Scientist: What is the target?

Colleague: Precorrin-2 C(20)-methyltransferase, an enzyme of vitamin B12 biosynthesis, or possibly one domain of it.

Scientist: Here is its sequence: MSGVGVGRLIGVGTGPGDPELLTVKAVKALGQADVLAYFAKAGRSGNGRAVVEGLLKPDLVELPLYYPVTTEIDKDDGAYKTQITDFYNASAEAVAAHLAAGRTVAVLSEGDPLFYGSYMHLHVRLANRFPVEVIPGITAMSGCWSLAGLPLVQGDDVLSVLPGTMAEAELGRRLADTEAAVIMKVGRNLPKIRRALAASGRLDQAVYVERGTMKNAAMTALAEKADDEAPYFSLVLVPGWKDRP

And here is the starting minibinder: QKEKVETFFESSKRALKAYSKILPPEDFKKFKESYLKSIRSFVSEFEGMDEDFEAFLKEINSKFDNR

A model of the two together, with the target as the first chain:
């Protein structure tokens, strides 16, 4: 039971980039919020914030939750893991102060709030303390396969969502054992991803998509992509649908 | 209520302290500015609390500017 006088936490999925792909429920939640929170690097407004910019009421209070800069910390796991844990704890307490004061806090999440997003770290810290609602969003992969016009799965097909940061051999094994796949976190991993796709016999099926539903979205057969350049908003799609009548 | 505002101030001090330990000074300054603005927005919903907010602001600036 929600406590009288405490606020609500709303995790708001902003979808894959196109403001027209916001849900009606997301738009309504933005109108109800007292505080808009979002994760960002210092000096940046964040991609989720950009999606909703035209919908923000003039008096909405913004609370950017800035990631710590880690360039002076060794990426070995101990010190970095402590710093990021402390960041999520501090972020949760900053939001909790508003919630305890009775304010509604909407937290923006690119794509869907519970799918590979920093909102999840607030969710797990706050959901047992305050009323929470999660508003789903269209994932980046759905935006990408929609742009490509590419059916991926049907019937009992398995769809695997695989991070491109995975070791090459494991990526190849997973690709051989699935009807369809979406490979995320492409970036500088593209050469490794090509090798894994080739080793599993899937390279000729793979479609590269960048910037999904954004203004400069582009797609091409991965086998025909001449370079290894991939921006952060890139995915590789591997359909299982190819022999469907 | 004045108690509600005072409770919010205490919770906010804890959040600011936590962030001061994890962010570089330039980034903490930006966070502090945004967070204090959110606190002022909350306090503005209550009559007669402007002086209380100014006292809180002096305390915060003293605590984090006198490193």
């Amino acid at each position: 039971m929600s406590g009288v006088g405490v606020g609500r936490l709303i995790g708001v999925g902003t979808g894959p980039g196109d403001p027209e792909l916001l849900t009606v429920k997301a738009v309504k939640a933005l109108g109800q919020a007292d505080v808009l929170a979002y994760f960002a690097k210092a000096g940046r407004s964040g991609n989720g914030r950009a999606v909703v910019e035209g919908l923000l009421k003039p008096d909405l209070v913004e609370l950017p939750l800035y990631y710590p800069v880690t360039t002076e910390i060794d990426k070995d796991d101990g010190a970095y893991k402590t710093q990021i844990t402390d960041f999520y704890n501090a972020s949760a307490e900053a939001v909790a102060a508003h919630l305890a004061a009775g304010r509604t806090v909407a937290v923006l999440s690119e794509g869907d709030p519970l799918f590979y997003g920093s909102y999840m770290h607030l969710h797990v810290r706050l959901a047992n303390r305050f009323p929470v609602e999660v508003i789903p969003g269209i994932t980046a992969m759905s935006g990408c396969w929609s742009l490509a016009g590419l059916p991926l799965v049907q019937g009992d097909d398995v769809l695997s969502v695989l991070p491109g940061t995975m070791a090459e051999a494991e990526l190849g094994r997973r690709l051989a054992d699935t009807e369809a796949a979406v490979i995320m976190k492409v970036g500088r991993n593209l050469p490794k991803i090509r090798r894994a796709l080739a080793a599993s016999g899937r390279l000729d099926q793979a479609v590269y998509v960048e910037r999904g539903t954004m203004k400069n979205a582009a797609m091409t057969a991965l086998a025909e992509k001449a370079d290894d350049e991939a921006p952060y908003f890139s995915l590789v799609l591997v359909p299982g649908w190819k022999d469907r009548p | 209520q004045k108690e509600k505002v005072e409770t919010f101030f205490e919770s906010s001090k804890r959040a600011l302290k936590a962030y001061s330990k994890i962010l570089p000074p330039e980034d903490f300054k930006k966070f502090k500015e945004s967070y204090l603005k959110s606190i002022r927005s909350f306090v503005s919903e209550f009559e007669g609390m402007d002086e209380d907010f100014e006292a809180f602001l002096k305390e915060i600036n003293s605590k984090f500017d006198n490193r």

Where does it sit?

Colleague: Binder helix 1 lies along the target helix spanning Q83 to A101. Binder helix 2 runs beside the target strand from V61 to Y66 and reaches R103. All structures and effects of replacements here are computed, not measured.

Scientist: Taking that design as the incumbent, tell me what Y19N with L23A does to affinity for the target.

Colleague: Lowers it sharply, by prediction. Binder Y19 rests on target F87, A90 and S91 and hydrogen-bonds to S91, while loop residue L23 covers target Y66 and P68. The variant has no reliable placement, plausibly because both replacements remove nonpolar surface.

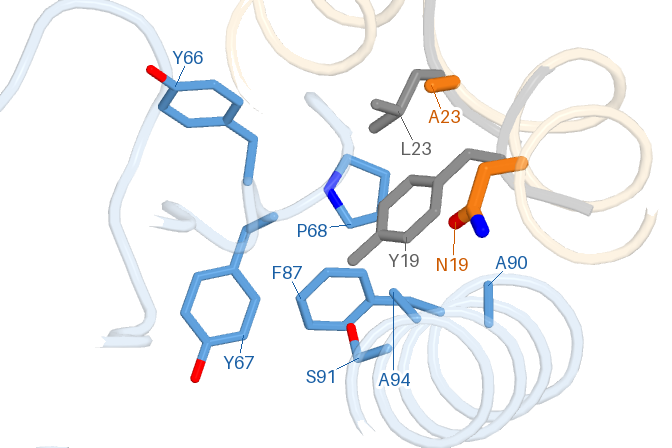
Y19N and L23A laid onto the earlier pose near target Y66, P68 and F87, with old side chains gray, new ones orange and target residues blue. Each close-up shows one of several predicted models, with close polar atoms joined by dashes; the text follows the consensus of the predictions, so the two can differ.

Scientist: Predict the direction in which F8M shifts affinity.

Colleague: Upward; affinity likely rises. In helix 1, F8 touches target A97, H98 and A101, and methionine keeps the first two. A flexible chain may fit this shallow surface better than a rigid ring. This design becomes the incumbent.

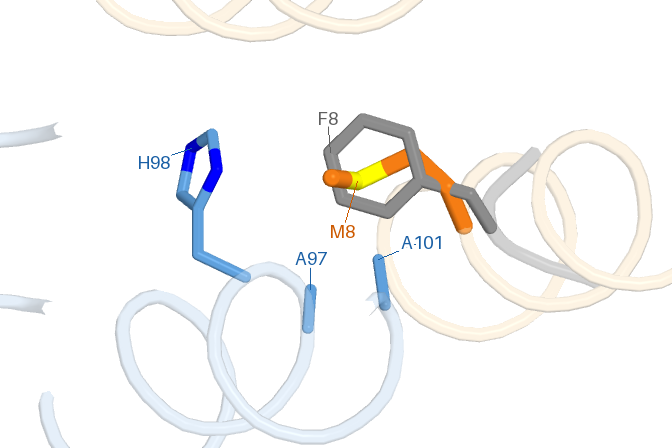
F8M beside target A97, H98 and A101.

Scientist: Would I22K be preferred over the incumbent?

Colleague: No, the incumbent is predicted to bind far better. I22 ends helix 1 against target D86 and F87, and with lysine the model finds no dependable arrangement. Despite the nearby aspartate, a charge probably suits the F87 ring poorly.

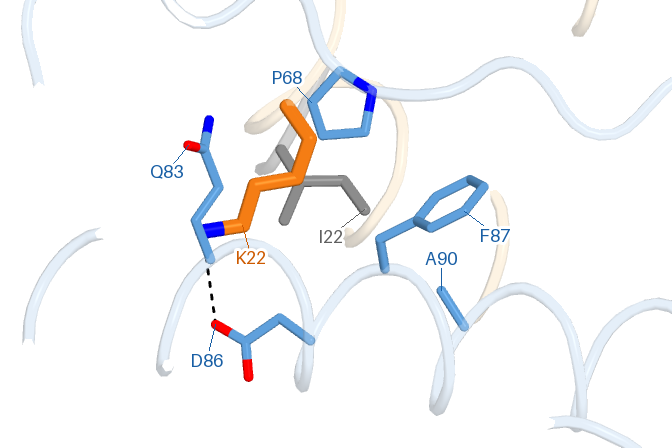
I22K near target D86 and F87.

Scientist: Is binding lower or higher after E45R?

Colleague: Neither; the prediction is essentially the same. E45, in helix 2, forms a salt bridge with target R103, whereas arginine only grazes target D34. That bridge seems to contribute little. The incumbent stays.

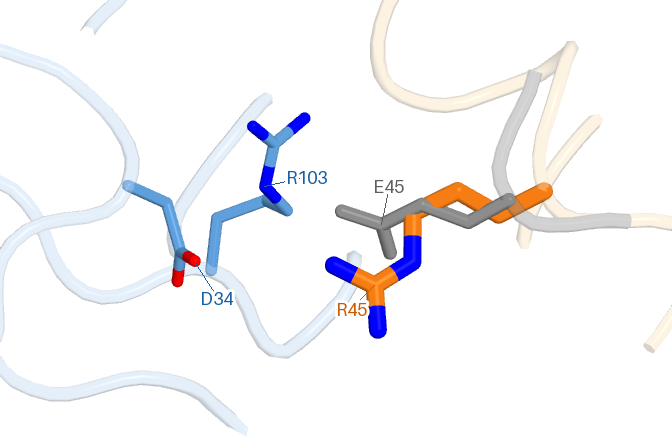
E45R with target D34 and R103.

Scientist: Tell me what L23Y with S38L does.

Colleague: It greatly lowers predicted affinity, leaving the binding position uncertain. Binder S38, in helix 2, hydrogen-bonds to target H98 and, through a backbone contact, R103. Leucine lacks serine's hydroxyl, and tyrosine at 23 may crowd target Y66 and P68. Either could be responsible.

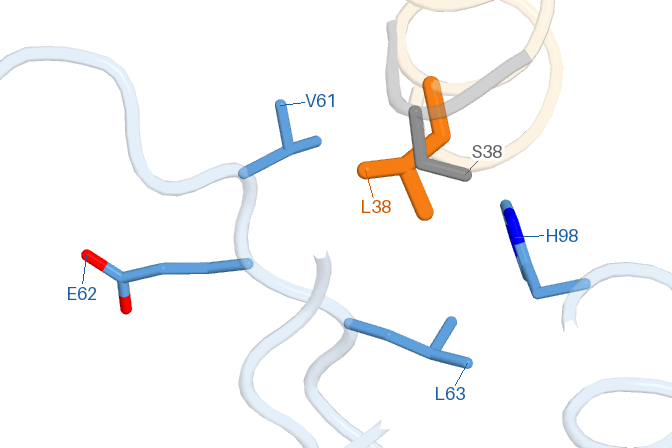
S38L near target V61, L63 and H98.

Scientist: Which way does Y19G with F31I shift affinity?

Colleague: Steeply downward, the model suggests, with no trustworthy complex. Glycine removes the side chain covering target F87, A90 and S91 and may loosen helix 1. Isoleucine replaces the helix 2 ring that leans on target Y66. Their effects can't be separated.

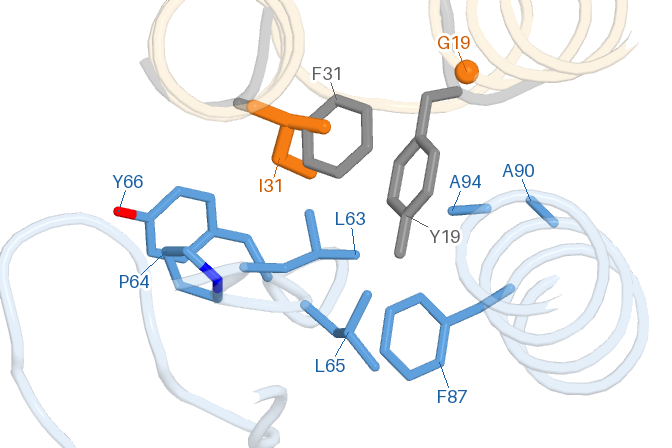
Y19G and F31I laid onto the earlier pose near target Y66, F87 and A90.

Scientist: Would a design with T7E, S12E and K37Q be preferred?

Colleague: No, it is expected to bind much worse, and its placement is unresolved. Binder T7 has no lasting contact, S12 brushes target A97, and K37 brushes target V61. Such light contacts don't explain the loss, though the shift toward negative charge might matter.

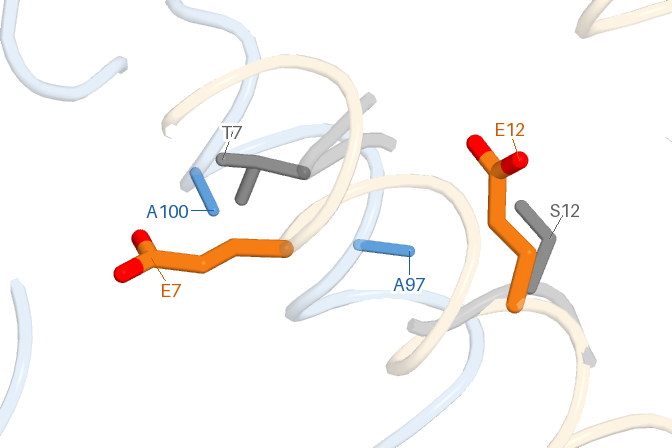
S12E and T7E near target A97 and A100.

Scientist: Is binding lower or higher after F31Y?

Colleague: Much lower, as modelled. F31 rests against target Y66, and adding just a hydroxyl leaves no convincing docked structure. Perhaps that polar group has neither room nor a partner there.

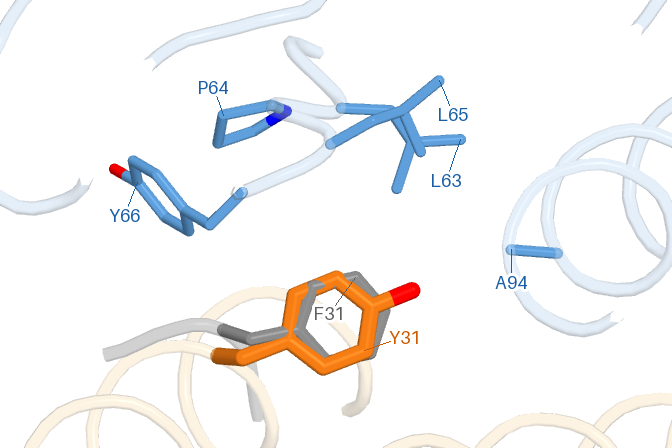
F31Y near target P64, L65 and Y66.

Scientist: Tell me what L23I does to affinity.

Colleague: Predicted affinity falls a long way. Leucine sits against target Y66 and P68, while the isoleucine design can't be placed with confidence. The two are equal in size, so branching next to the backbone may disturb the loop's fit.

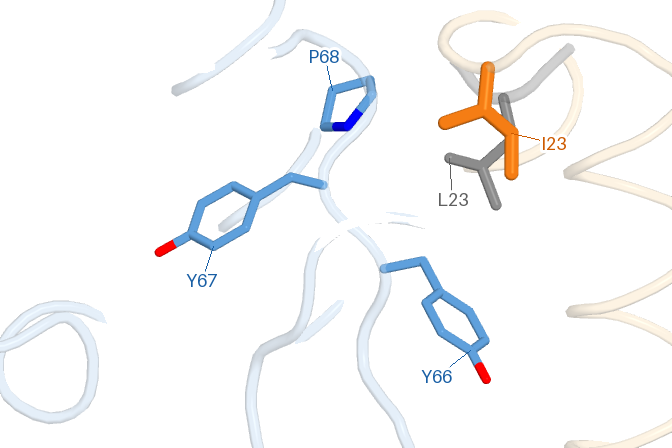
L23I beside target Y66, Y67 and P68.

Scientist: Predict the direction for K4H, Y19W and D27S together.

Colleague: Downward, likely by a lot, and without a settled pose. Binder K4 only skims target G5 and A101, and D27 touches target A42. Tryptophan might be too bulky for Y19's place against target F87, A90 and S91, but it isn't tested alone.

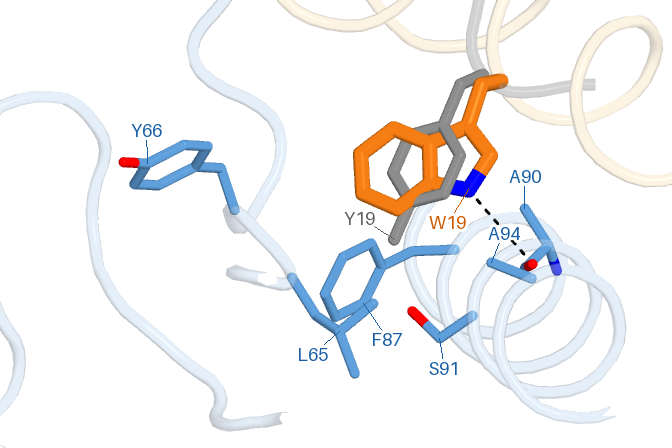
Y19W near target F87, A90 and S91.

Scientist: Would S11A with I22V be preferred over the incumbent?

Colleague: Yes, it is predicted to bind better, and both replacements carry forward. A11 meets target A97 as serine does, and V22 retains target D86 and F87. Alanine favors a helix and suits a nonpolar neighbor, while valine stays hydrophobic with less bulk. The unchanged partners don't reveal which helps.

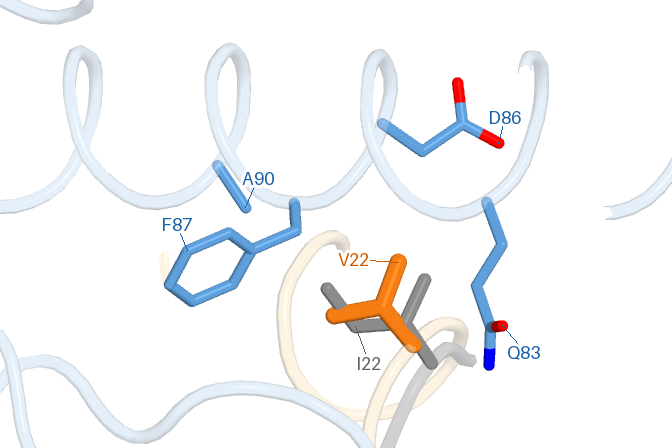
I22V beside target D86 and F87.

Scientist: Is binding lower or higher after S38Y with F42A?

Colleague: Far lower in the prediction, which yields no credible binding arrangement. Tyrosine puts a large ring where serine hydrogen-bonds to target H98, and alanine removes the helix 2 ring lying on target A101 and R103. Crowding, lost packing or both could account for it.

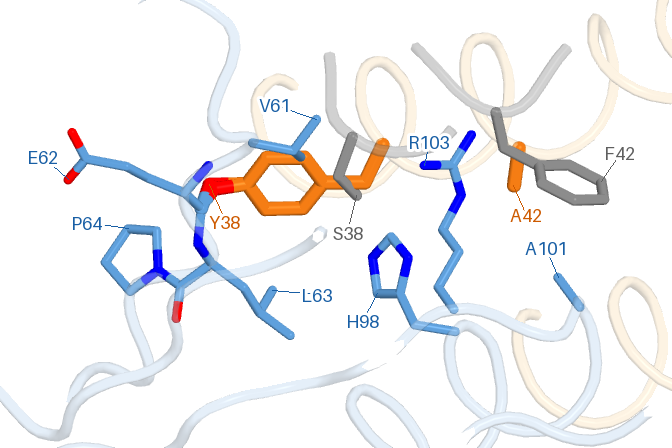
S38Y and F42A near target H98, A101 and R103.

Scientist: Tell me what A18P with L23I does.

Colleague: It lowers computed affinity heavily. Binder A18 sits on target A90, which proline hardly reaches, and proline may also distort helix 1. I23 keeps target Y66 and P68, and binder Y19 gains a hydrogen bond to the Y66 backbone. Still, L23I is unfavorable alone, so proline needn't be the cause.

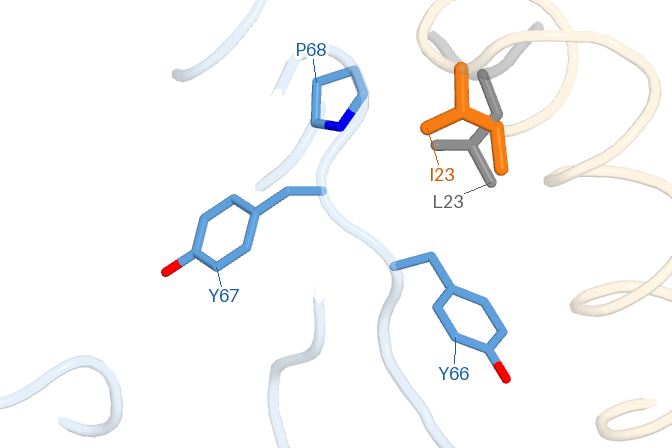
L23I against target Y66, Y67 and P68.

Scientist: In which direction does A18E with L23V shift affinity?

Colleague: Downward; a large drop is likely. E18 still touches target A90, but brings charge to a nonpolar spot. V23 keeps target P68 and loses Y66. Binder Y19 trades target S91 for a hydrogen bond to the Y66 backbone, D27 leaves target A42, and F31 gains target A94. The interface appears to shift into a poorer fit.

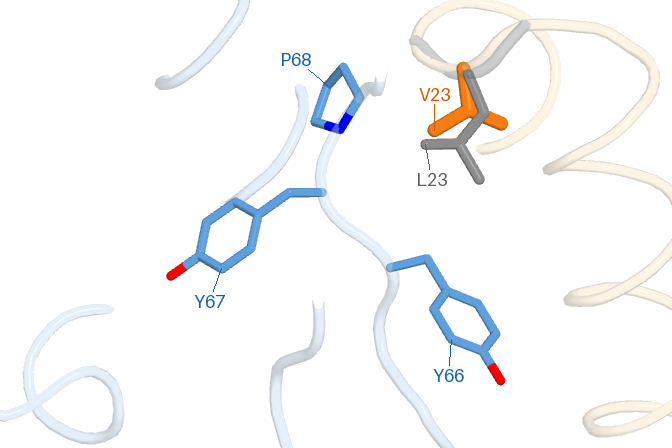
L23V near target Y66, Y67 and P68.

Scientist: Would T7S with E45R be preferred?

Colleague: Yes, the model expects better binding, so this is the new incumbent. Neither threonine nor serine at 7 holds a target contact, and R45 swaps the salt bridge for a like charge near target R103. Binder K30 picks up target Y66, while A15 loses target E93. These contacts don't explain the gain, and E45R alone is neutral in the earlier design.

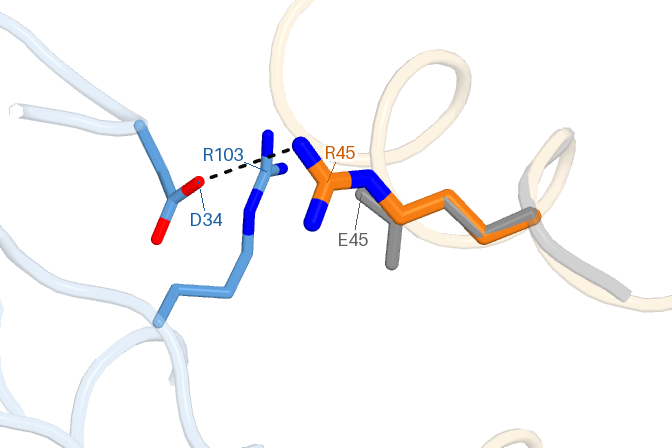
E45R near target D34 and R103.

Scientist: Is binding lower or higher after R14I with I60V?

Colleague: Predicted binding is much lower, with no well-defined complex. Neither R14 in helix 1 nor I60 in helix 3 steadily touches the target, so contacts offer no explanation. An effect on the binder's own fold is possible.

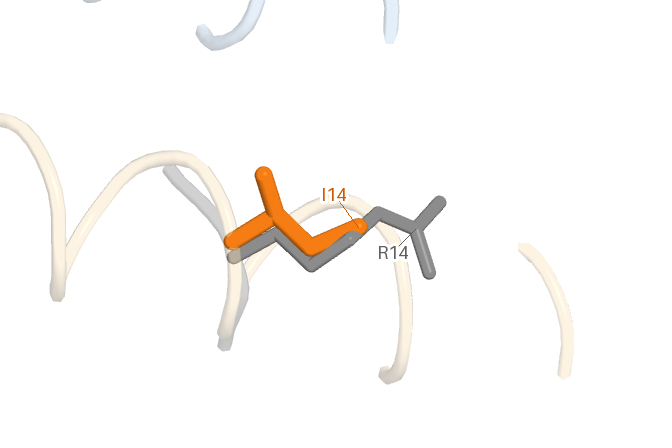
R14I, with no target residue close enough to be drawn.

Scientist: Tell me what Y19M, D27V and K30E do together.

Colleague: They raise predicted affinity, and all three are kept. M19 covers target F87, A90 and S91 without tyrosine's hydrogen bond. In helix 2, V27 adds target Y66 to its A42 contact, while E30 stays against Y66 and gains hydrogen bonds to it and the target's G43 backbone. Binder L23 moves from Y66 to F87, and P24 meets target P68. Fuller coverage around Y66 may be the benefit, though no replacement earns sole credit.

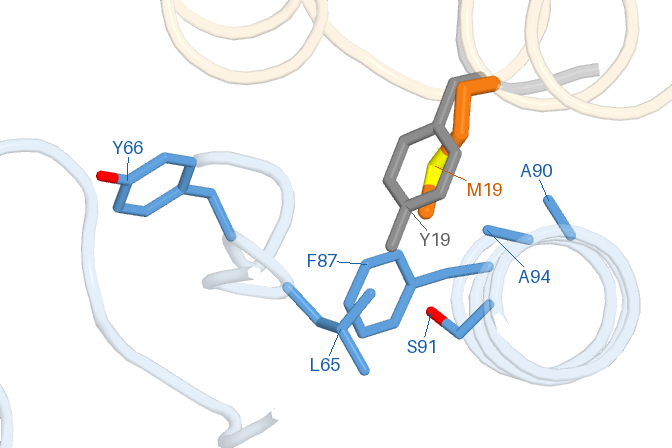
Y19M beside target F87, A90 and S91.

Scientist: Which design is best overall?

Colleague: That one, carrying T7S, F8M, S11A, Y19M, I22V, D27V, K30E and E45R. Its interface is confidently modelled, and its predicted binding is far better than the starting design's.

Its sequence is: QKEKVESMFEASKRALKAMSKVLPPEVFKEFKESYLKSIRSFVSRFEGMDEDFEAFLKEINSKFDNR

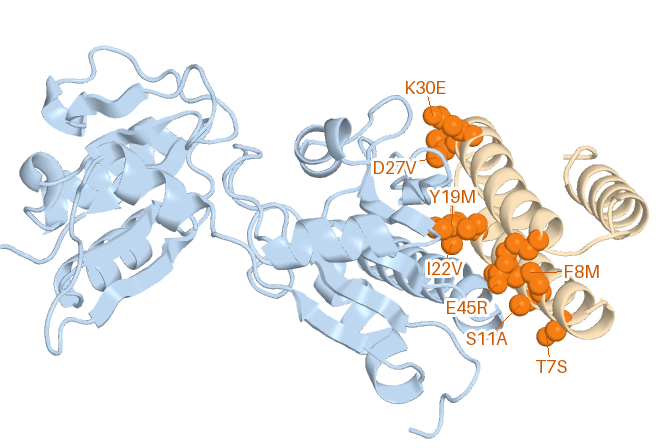
The final complex, with the target pale blue, the binder pale orange and side chains that differ from the start as orange spheres.

Scientist: So what does this target want from a binder?

Colleague: The predictions favor compact or flexible nonpolar side chains along the target helix. Binder A11, A15 and A18 face target A97, A94 and A90. Methionine at 8 meets A97 and H98, while M19 and V22 cover F87.

Around target Y66 and P68, they favor leucine at binder 23 and phenylalanine at 31, with V27 and a hydrogen-bonding E30 alongside. Further along helix 2, the best design retains Y35 against target L63 and A94, serines at 38 and 41 bonding to H98 and R103, and F42 on A101. A salt bridge from 45 appears dispensable.

The clearest things to avoid are lysine at 22, isoleucine at 23 and tyrosine at 31. Asparagine, glycine or tryptophan at 19, proline or glutamate at 18, bulk at 38 and alanine at 42 are also suspect, though seen only alongside other replacements. Even positions with little target contact can't be assumed free to change.